Designing a minibinder against ribosomal protein uS15

The target is the small ribosomal subunit protein uS15, from Bacteria.

Target sequence: MTKERKQEIIANFATHEGDTGSPEVQIALLTERINHLNDEHLNFHKKDNHSRRGLLMMVGKRRNLMNYLKEQDIERYRALVAKLGLRK

Starting design, a minibinder of 90 residues: MRRRAEEALRELRRDLSRLFRSFGLSDAAADRFMRRIQRAVENGNDENLVKIIREFIREASGKLSEEALRELESELYEIVIDYLEALMAD

Folding the sequences together gives this model.
Amino acid sequence: MTKERKQEIIANFATHEGDTGSPEVQIALLTERINHLNDEHLNFHKKDNHSRRGLLMMVGKRRNLMNYLKEQDIERYRALVAKLGLRK
Amino acid sequence: MRRRAEEALRELRRDLSRLFRSFGLSDAAADRFMRRIQRAVENGNDENLVKIIREFIREASGKLSEEALRELESELYEIVIDYLEALMAD
Repeated sequence: MTKERKQEIIANFATHEGDTGSPEVQIALLTERINHLNDEHLNFHKKDNHSRRGLLMMVGKRRNLMNYLKEQDIERYRALVAKLGLRK
Repeated sequence: MRRRAEEALRELRRDLSRLFRSFGLSDAAADRFMRRIQRAVENGNDENLVKIIREFIREASGKLSEEALRELESELYEIVIDYLEALMAD
């Protein structure tokens, strides 16, 4: 992920001025990294355990942060899910 | 949702049973692995899932070739990722 793309995501999901670490920002950055790795994984190696291990770690971390946000503020959680297109 | 979590667990059990049988591993081993995964997820310890998989691969190292172990490990990551994604659909 490029520096420019990272800054774009931070600005788009920031909850206040200077926000670089809120759950919304962290989940958005993880979502971009997961989507990128999924695209590379489909195109390169299905049996590369290093990449699959990294993907599982990021998916797990994102889920933990999403559960935390849901427990803290259900309306922020719902807004984020909608904004990221993660709704079912 | 309890129903969605139950469905995700049923799929996890089915996937693990099929996988373990294909490598000559017992249903009891599949059940034990599944329970470790389920417990970690229920306790919010998703970061431990990689450790659980790697510990199982180490336990199986005397039973399978190195090539089989690499394939088993790869499939376990995929199955557990699918499980987490099914739960996240809530």

Every structure and every outcome below was computed from models and interface scores; none was measured by experiment.

1. The working design is, at first, the starting design itself. The first mutant carries two replacements in the binder's helix 4, R70V and L84R. R70 makes a backbone hydrogen bond to the target's N49, while L84 rests its greasy side chain against the target's V59 and R63. The R70V, L84R mutant shows much poorer predicted binding, so the working design stays as it is. The model places neither new side chain reliably, so no new contacts can be read. One likely factor is charge: R84 would bring a positive side chain close to the target's own R63. The two replacements came together, so the loss can't be assigned to either.

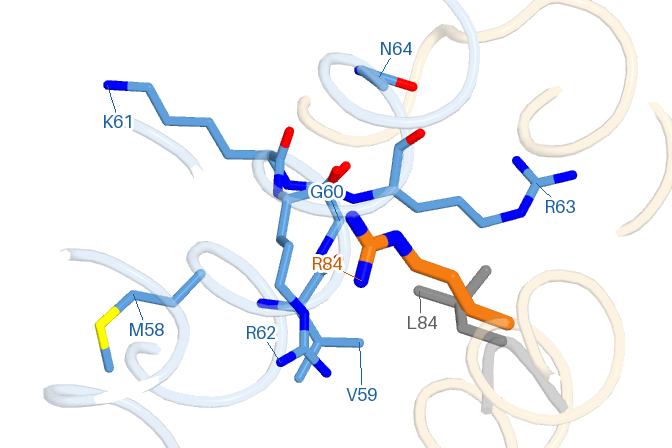
L84R, with the variant laid onto the earlier design's pose: the old side chain is gray, the new one orange, and target residues including V59 and R63 are blue. Each close-up shows one of several predicted models, with close polar atoms joined by dashes; a bond that most other predictions lack is treated as absent in the text.

2. The next mutant pairs E71H with E73Q, again in helix 4. E71 has no lasting contact with the target, and E73 lies against the target's N49. Relative to the working design, this mutant is predicted to bind about the same, and neither replacement is kept. Q73 still sits against N49, H71 still touches nothing consistently, and the binder's S74 gains a hydrogen bond to the backbone of the target's K47. Glutamine is close to glutamate in size, which probably explains why the contact with N49 survives the loss of charge.

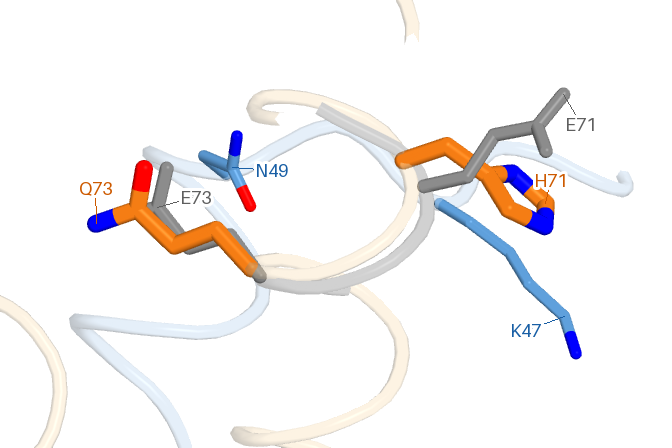
E73Q and E71H, drawn with the target's K47 and N49.

3. This mutant combines Y77D and L84F, both in helix 4. Y77 is a broad contact, touching the target's N49, R52, R53 and L56. L84, as before, meets V59 and R63. For this mutant, the predicted strength of binding shrinks by a large margin, and the working design is unchanged. Neither new side chain has a dependable position in the model. Aspartate is small and has no aromatic ring, so it probably can't cover the surface that tyrosine covers, even though its negative charge might be expected to suit two arginines. L84F may contribute to the loss as well.

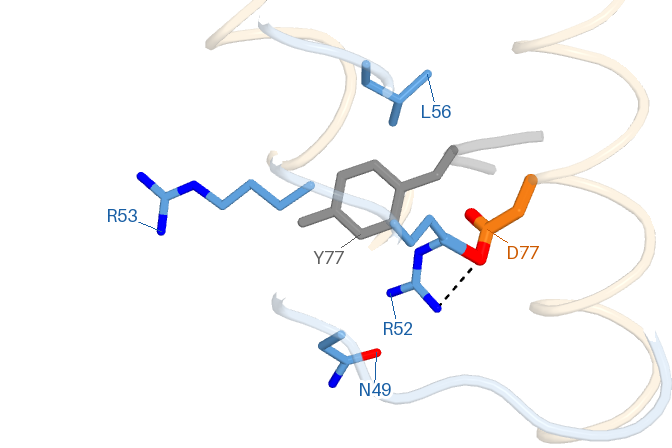
Y77D, drawn with the target's N49, R52, R53 and L56.

4. Here L84H in helix 4 is joined by M88L in the loop near the binder's C-terminal end. L84 touches the target's V59 and R63, and M88 touches M66. The L84H, M88L mutant shows much poorer predicted binding, and neither replacement is carried forward. Yet H84 still reaches V59 and R63, and L88 still reaches M66. The one recorded loss is elsewhere, where the binder's E78 no longer lies against the target's R52. The contacts therefore explain little. Histidine is more polar than leucine, which may make it a poorer neighbor for V59.

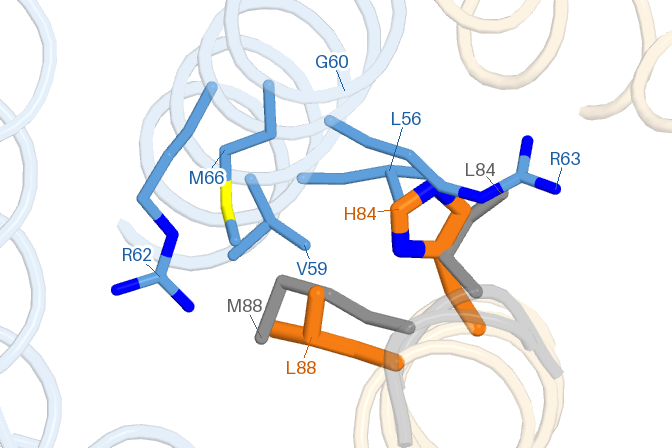
L84H and M88L, drawn with target residues including V59, R63 and M66.

5. The next pair is E78D in helix 4 and M88E in the loop. E78 lies against the target's R52 and forms a salt bridge with it, while M88 touches M66. Relative to the working design, E78D with M88E probably binds about the same, according to the prediction, and the working design stands. D78 keeps both the contact and the salt bridge with R52. E88 gives up M66 but gains a salt bridge with R62, along with contact and a backbone hydrogen bond to R87. A negative charge among arginines plausibly makes up for the lost greasy contact.

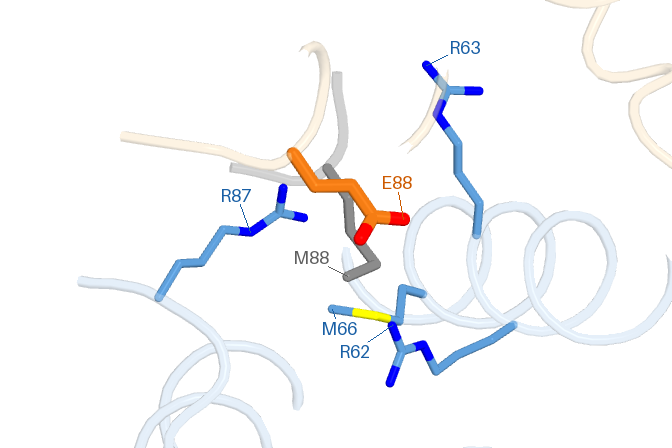
M88E, drawn with the target's R62, R63, M66 and R87.

6. This mutant carries D46E, in a binder loop, and E78L, in helix 4. D46 touches the target's G60 and N64 and forms a salt bridge with R63. E78 has its contact and salt bridge with R52. For this mutant, the strength of binding is predicted to persist, more or less unchanged, so neither replacement is adopted. E46 repeats all of D46's contacts, as might be expected of a side chain with the same charge and only slightly more length. L78 still lies against R52 but can't form the salt bridge, which suggests that the prediction doesn't lean heavily on that bridge.

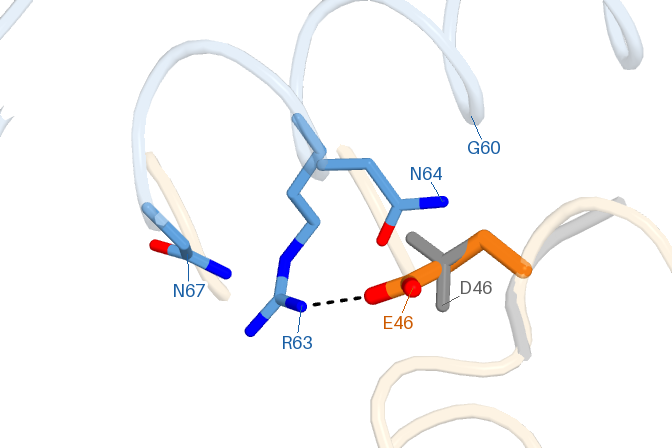
D46E, drawn with the target's G60, R63, N64 and N67.

7. Y77D appears again, this time with D90F at the very end of the binder. Y77 has the same four neighbors on the target, N49, R52, R53 and L56, and D90 has no lasting contact. The Y77D, D90F mutant shows much poorer predicted binding, and the working design is kept. Again the model gives no trustworthy position for either new side chain. Y77D has now appeared with two different partners, with a large predicted loss each time. That makes the missing tyrosine surface a likely cause, though Y77D has not been tried alone.

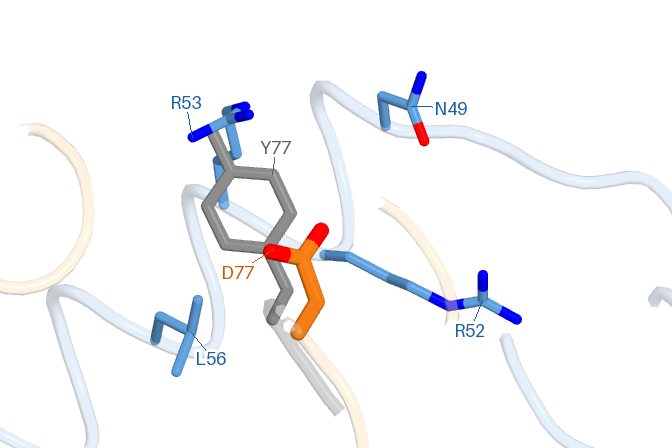
Y77D in the mutant that also carries D90F, drawn with the target's N49, R52, R53 and L56.

8. The next two replacements are V41A in helix 2 and L49W in helix 3. V41 only grazes the target's R63, and L49 sits against L56. Relative to the working design, V41A with L49W is predicted to bind better. Both replacements are carried forward, and this mutant becomes the working design. A41 now makes a backbone hydrogen bond to R63, and W49 keeps the contact with L56. There is a cost, as the binder's D46 loses its contact with G60 and its salt bridge with R63. Tryptophan offers a larger greasy surface to L56, which may help, but the two replacements can't be separated.

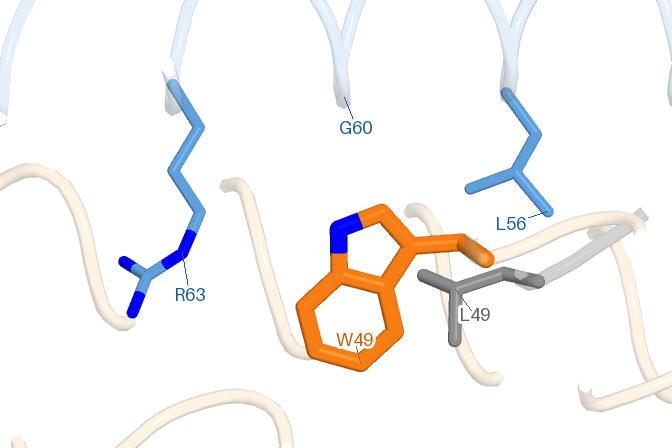
L49W, drawn with the target's L56, G60 and R63.

9. Built on the new working design, this mutant carries R4A in helix 1 and V80S in helix 4. R4 lies against the target's K88, and V80 makes slight contact with L56. For this mutant, the predicted strength of binding shrinks greatly, and neither replacement is kept. A4 loses K88. S80 actually sits more firmly against L56 than V80 did, and D46 regains G60, but the binder's S74 loses both of its hydrogen bonds to R52. Serine is more polar than valine and so probably suits L56 less well, but R4A may share the blame.

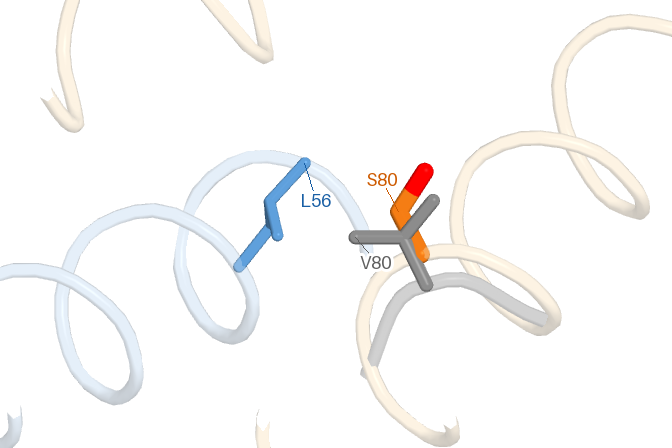
V80S, drawn with the target's L56.

10. R4F, in helix 1, comes with N45D, in a binder loop. R4 touches the target's K88, and N45 touches N64. The R4F, N45D mutant shows poorer predicted binding, a plain loss, and the working design remains. Neither F4 nor D45 keeps a lasting contact with the target. Asparagine and aspartate are nearly the same size, so if N45D matters here, the added negative charge is the likelier reason. The pair can't be split on this evidence.

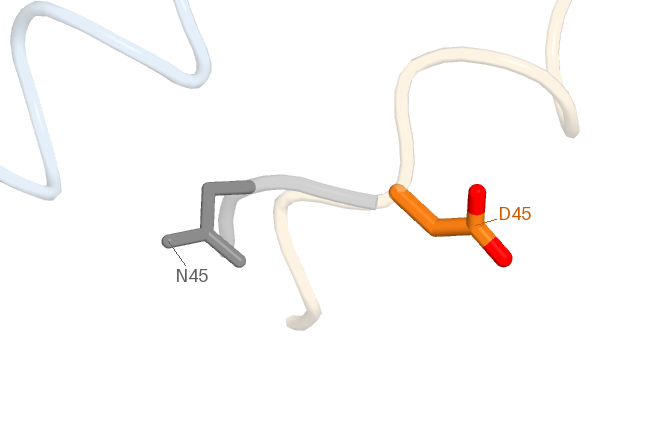
N45D, with the old binder laid onto the new pose; no target residue is close enough to be drawn.

11. Position 4 changes once more, as R4E, together with D46N in the loop. R4 touches the target's K88, and D46 now has only a light contact with N64. Relative to the working design, R4E with D46N probably binds about the same, by prediction, and isn't adopted. E4 keeps a faint touch on K88, N46 keeps its light contact with N64, and the binder's E75 loses its salt bridge with K47. Glutamate's charge is opposite to that of K88, which may soften the loss of the arginine. The result also hints that R4 itself isn't essential.

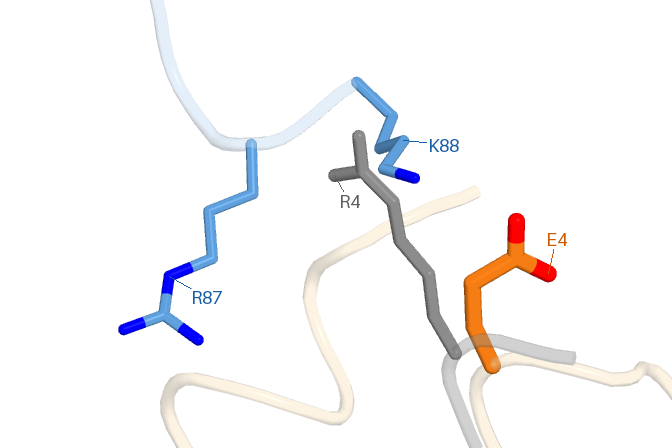
R4E, drawn with the target's R87 and K88.

12. This mutant has S74I in helix 4 and A89Q in the loop near the binder's end. S74 makes backbone hydrogen bonds to the target's N49 and R52, and its side chain adds another to R52. A89 only brushes R87 and K88. For this mutant, the predicted strength of binding shrinks sharply, and the working design stays. Neither new residue is placed with confidence. Isoleucine is bulkier than serine and can't form a side-chain hydrogen bond, so it probably fits poorly here, though A89Q could also contribute.

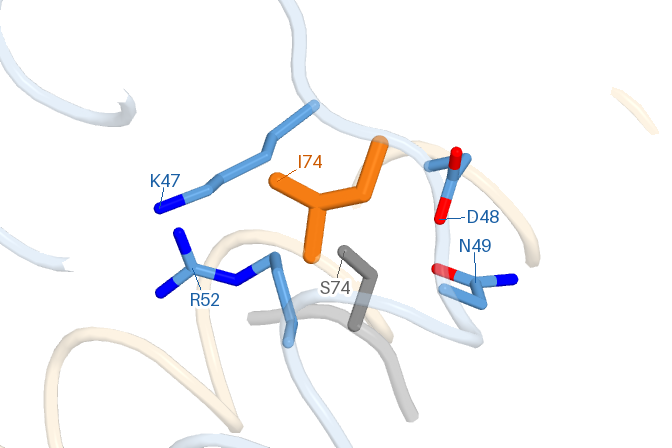
S74I, drawn with the target's K47, D48, N49 and R52.

13. Two acids in helix 4 change together, E75R and E78D. E75 forms salt bridges with the target's K47 and R52, and E78 has both contact and a salt bridge with R52. The E75R, E78D mutant shows essentially unchanged predicted binding, so neither replacement is carried forward. R75 loses both salt bridges and has no lasting contact, as expected when a positive charge faces other positive charges. D78 keeps everything E78 had. S74 gains side-by-side contact with R52 but loses its backbone hydrogen bond there. E75's salt bridges thus seem dispensable in the prediction.

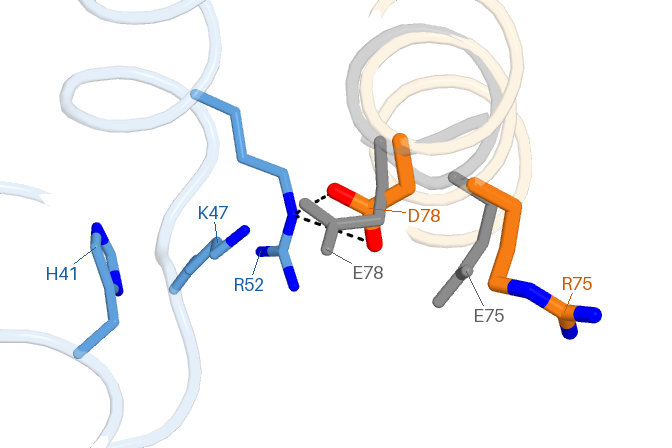
E78D and E75R, drawn with the target's H41, K47 and R52.

14. N45D returns, now with M88E. N45 touches the target's N64, and in the current working design M88 reaches R62, M66 and L86. Relative to the working design, N45D with M88E is predicted to bind far worse, and neither is kept. D45 loses its contact. E88 swaps the greasy M66 and L86 for a salt bridge with R62 and contact with R63, while the binder's E85 loses its own salt bridge with R62. M88E was tolerated earlier beside E78D, in the starting design, so N45D is a suspect. The background has changed since then, however, and the cause stays open.

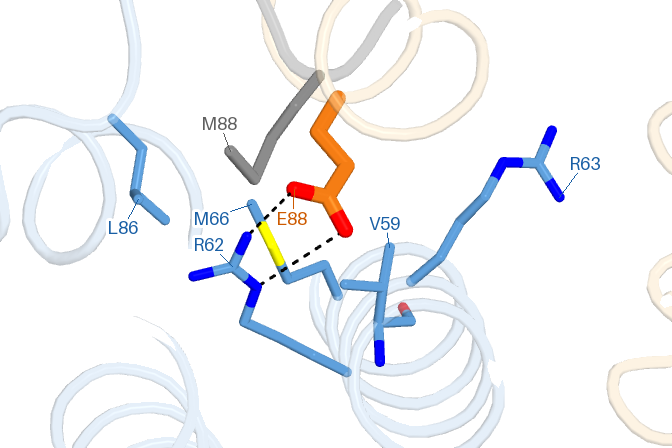
M88E, drawn with target residues including R62, R63, M66 and L86.

15. The next replacements are R54K in helix 3 and E73A in helix 4. R54 sits near the target's R53, where like charges face each other, and E73 lies against N49. For this mutant, the predicted strength of binding shrinks by a large amount, and the working design is retained. The model can't settle either new side chain. R54K keeps the positive charge, so charge alone doesn't explain the result. Alanine is much smaller than glutamate and may leave N49 uncovered, whereas the similarly sized Q73 was tolerated. That remains a guess, since the two came together.

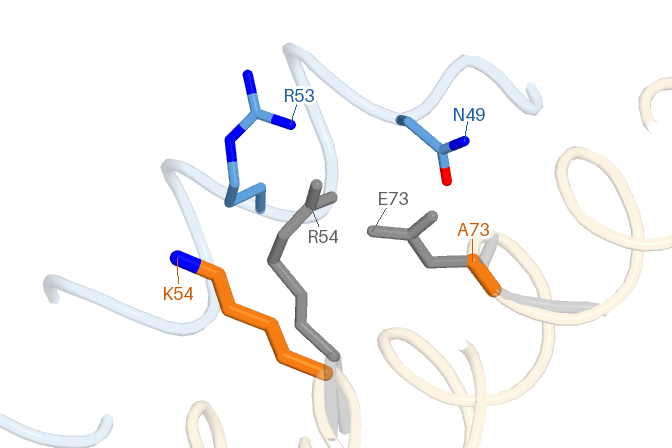
R54K and E73A, with the variant laid onto the earlier design's pose and the target's N49 and R53 drawn.

16. This mutant pairs I81T in helix 4 with M88I in the loop. I81 touches the target's L55 and L56, and M88 touches R62, M66 and L86. The I81T, M88I mutant shows better predicted binding. Both replacements are carried forward, and the mutant becomes the working design. T81 keeps L55 but not L56, and I88 keeps M66 and L86 but not R62. Nearby, the binder's A89 gains a backbone hydrogen bond to the target's Y77, and D90 gains contact with R87, while E75 loses its salt bridge with K47. Isoleucine stays greasy, which plausibly suits M66 and L86, but the gain belongs to the pair.

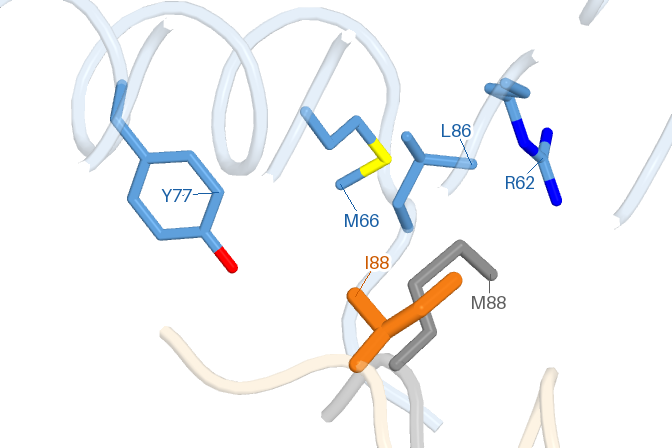
M88I, drawn with the target's R62, M66, Y77 and L86.

17. E67D and R70D both fall in helix 4. E67 has no lasting contact with the target, and R70 makes its backbone hydrogen bond to N49. Relative to the working design, E67D with R70D probably binds about the same, as predicted, and neither is adopted. D70 keeps the bond to N49, and the binder's G44 gains a backbone hydrogen bond to the target's N67. Because R70's bond comes from the backbone, its side chain can probably reverse charge without breaking the contact.

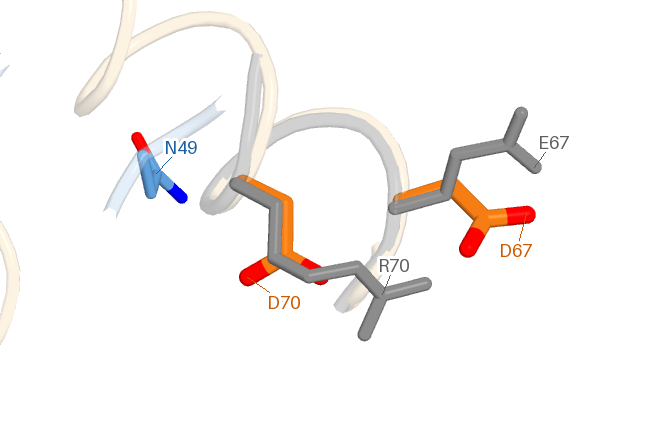
R70D and E67D, drawn with the target's N49.

18. Here S74A is combined with T81I, which restores the starting residue at position 81. S74 has its backbone hydrogen bonds to N49 and R52 and its side-chain bond to R52, and T81 touches L55. For this mutant, the predicted strength of binding persists at about the same level, so the working design is unchanged. A74 keeps the backbone bond to N49 and lies against R52 without bonding to it. I81 regains L56. E73 gains a salt bridge with R53, while E75 loses its bridge to R52, E78 its contact with R52, and V80 its contact with L56. Alanine is small, like serine, which may be why it is tolerated where isoleucine was not.

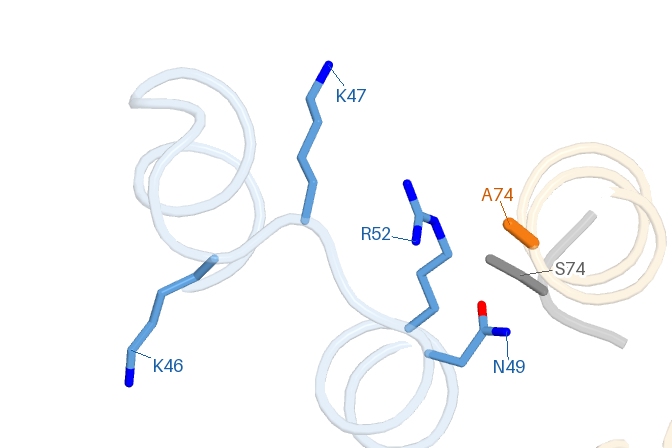
S74A, drawn with the target's K46, K47, N49 and R52.

The best design overall is therefore the mutant from paragraph 16, which carries V41A, L49W, I81T and M88I. It is predicted to bind far better than the starting design.

Final design: MRRRAEEALRELRRDLSRLFRSFGLSDAAADRFMRRIQRAAENGNDENWVKIIREFIREASGKLSEEALRELESELYEIVTDYLEALIAD

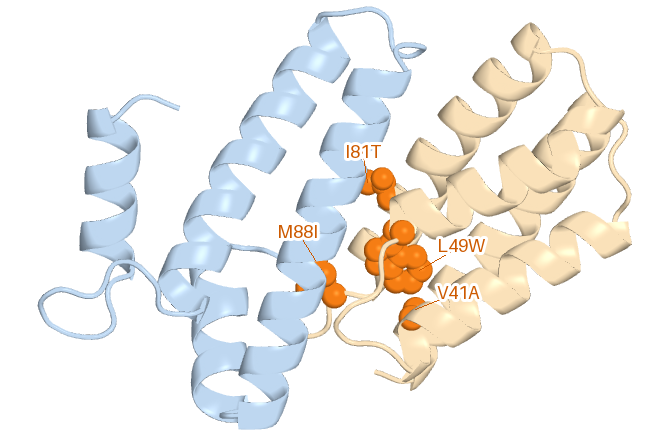
The whole final complex, with the target pale blue, the binder pale orange, and the side chains that differ from the start shown as orange spheres.

What does this target want from a binder? The predictions favor a helix 4 that lays a mixed surface along the target's N49, R52, R53 and L56. At its center is Y77, best left as a large aromatic residue, since aspartate there came with a large predicted loss in both mutants that carried it. L84, beside V59 and R63, is best left as leucine. Arginine, phenylalanine and histidine all appeared in much poorer mutants, though always with a partner. V80 probably needs to stay greasy, on the evidence of one paired mutant. Position 74 favors a small residue: alanine was tolerated, while isoleucine appeared in a large loss.

Around this core, the predictions favor a greasy residue at 49, where tryptophan meets L56, and isoleucine at 88, near M66 and L86. Both arrived with partners, so their separate worth is unknown. Position 81 seems to accept either threonine or isoleucine. N45 is best kept, because both mutants with aspartate there lost ground.

Acids facing the target's many arginines and lysines make sensible salt bridges, but single ones look replaceable: changes at E75 and E78 left the prediction about level. R70 works through its backbone, so its side chain is freer to vary, and R4 tolerated a switch to glutamate. Above all, the predictions advise against trading the tyrosine or the leucine of helix 4 for a new charge, even one that seems to match the target's own.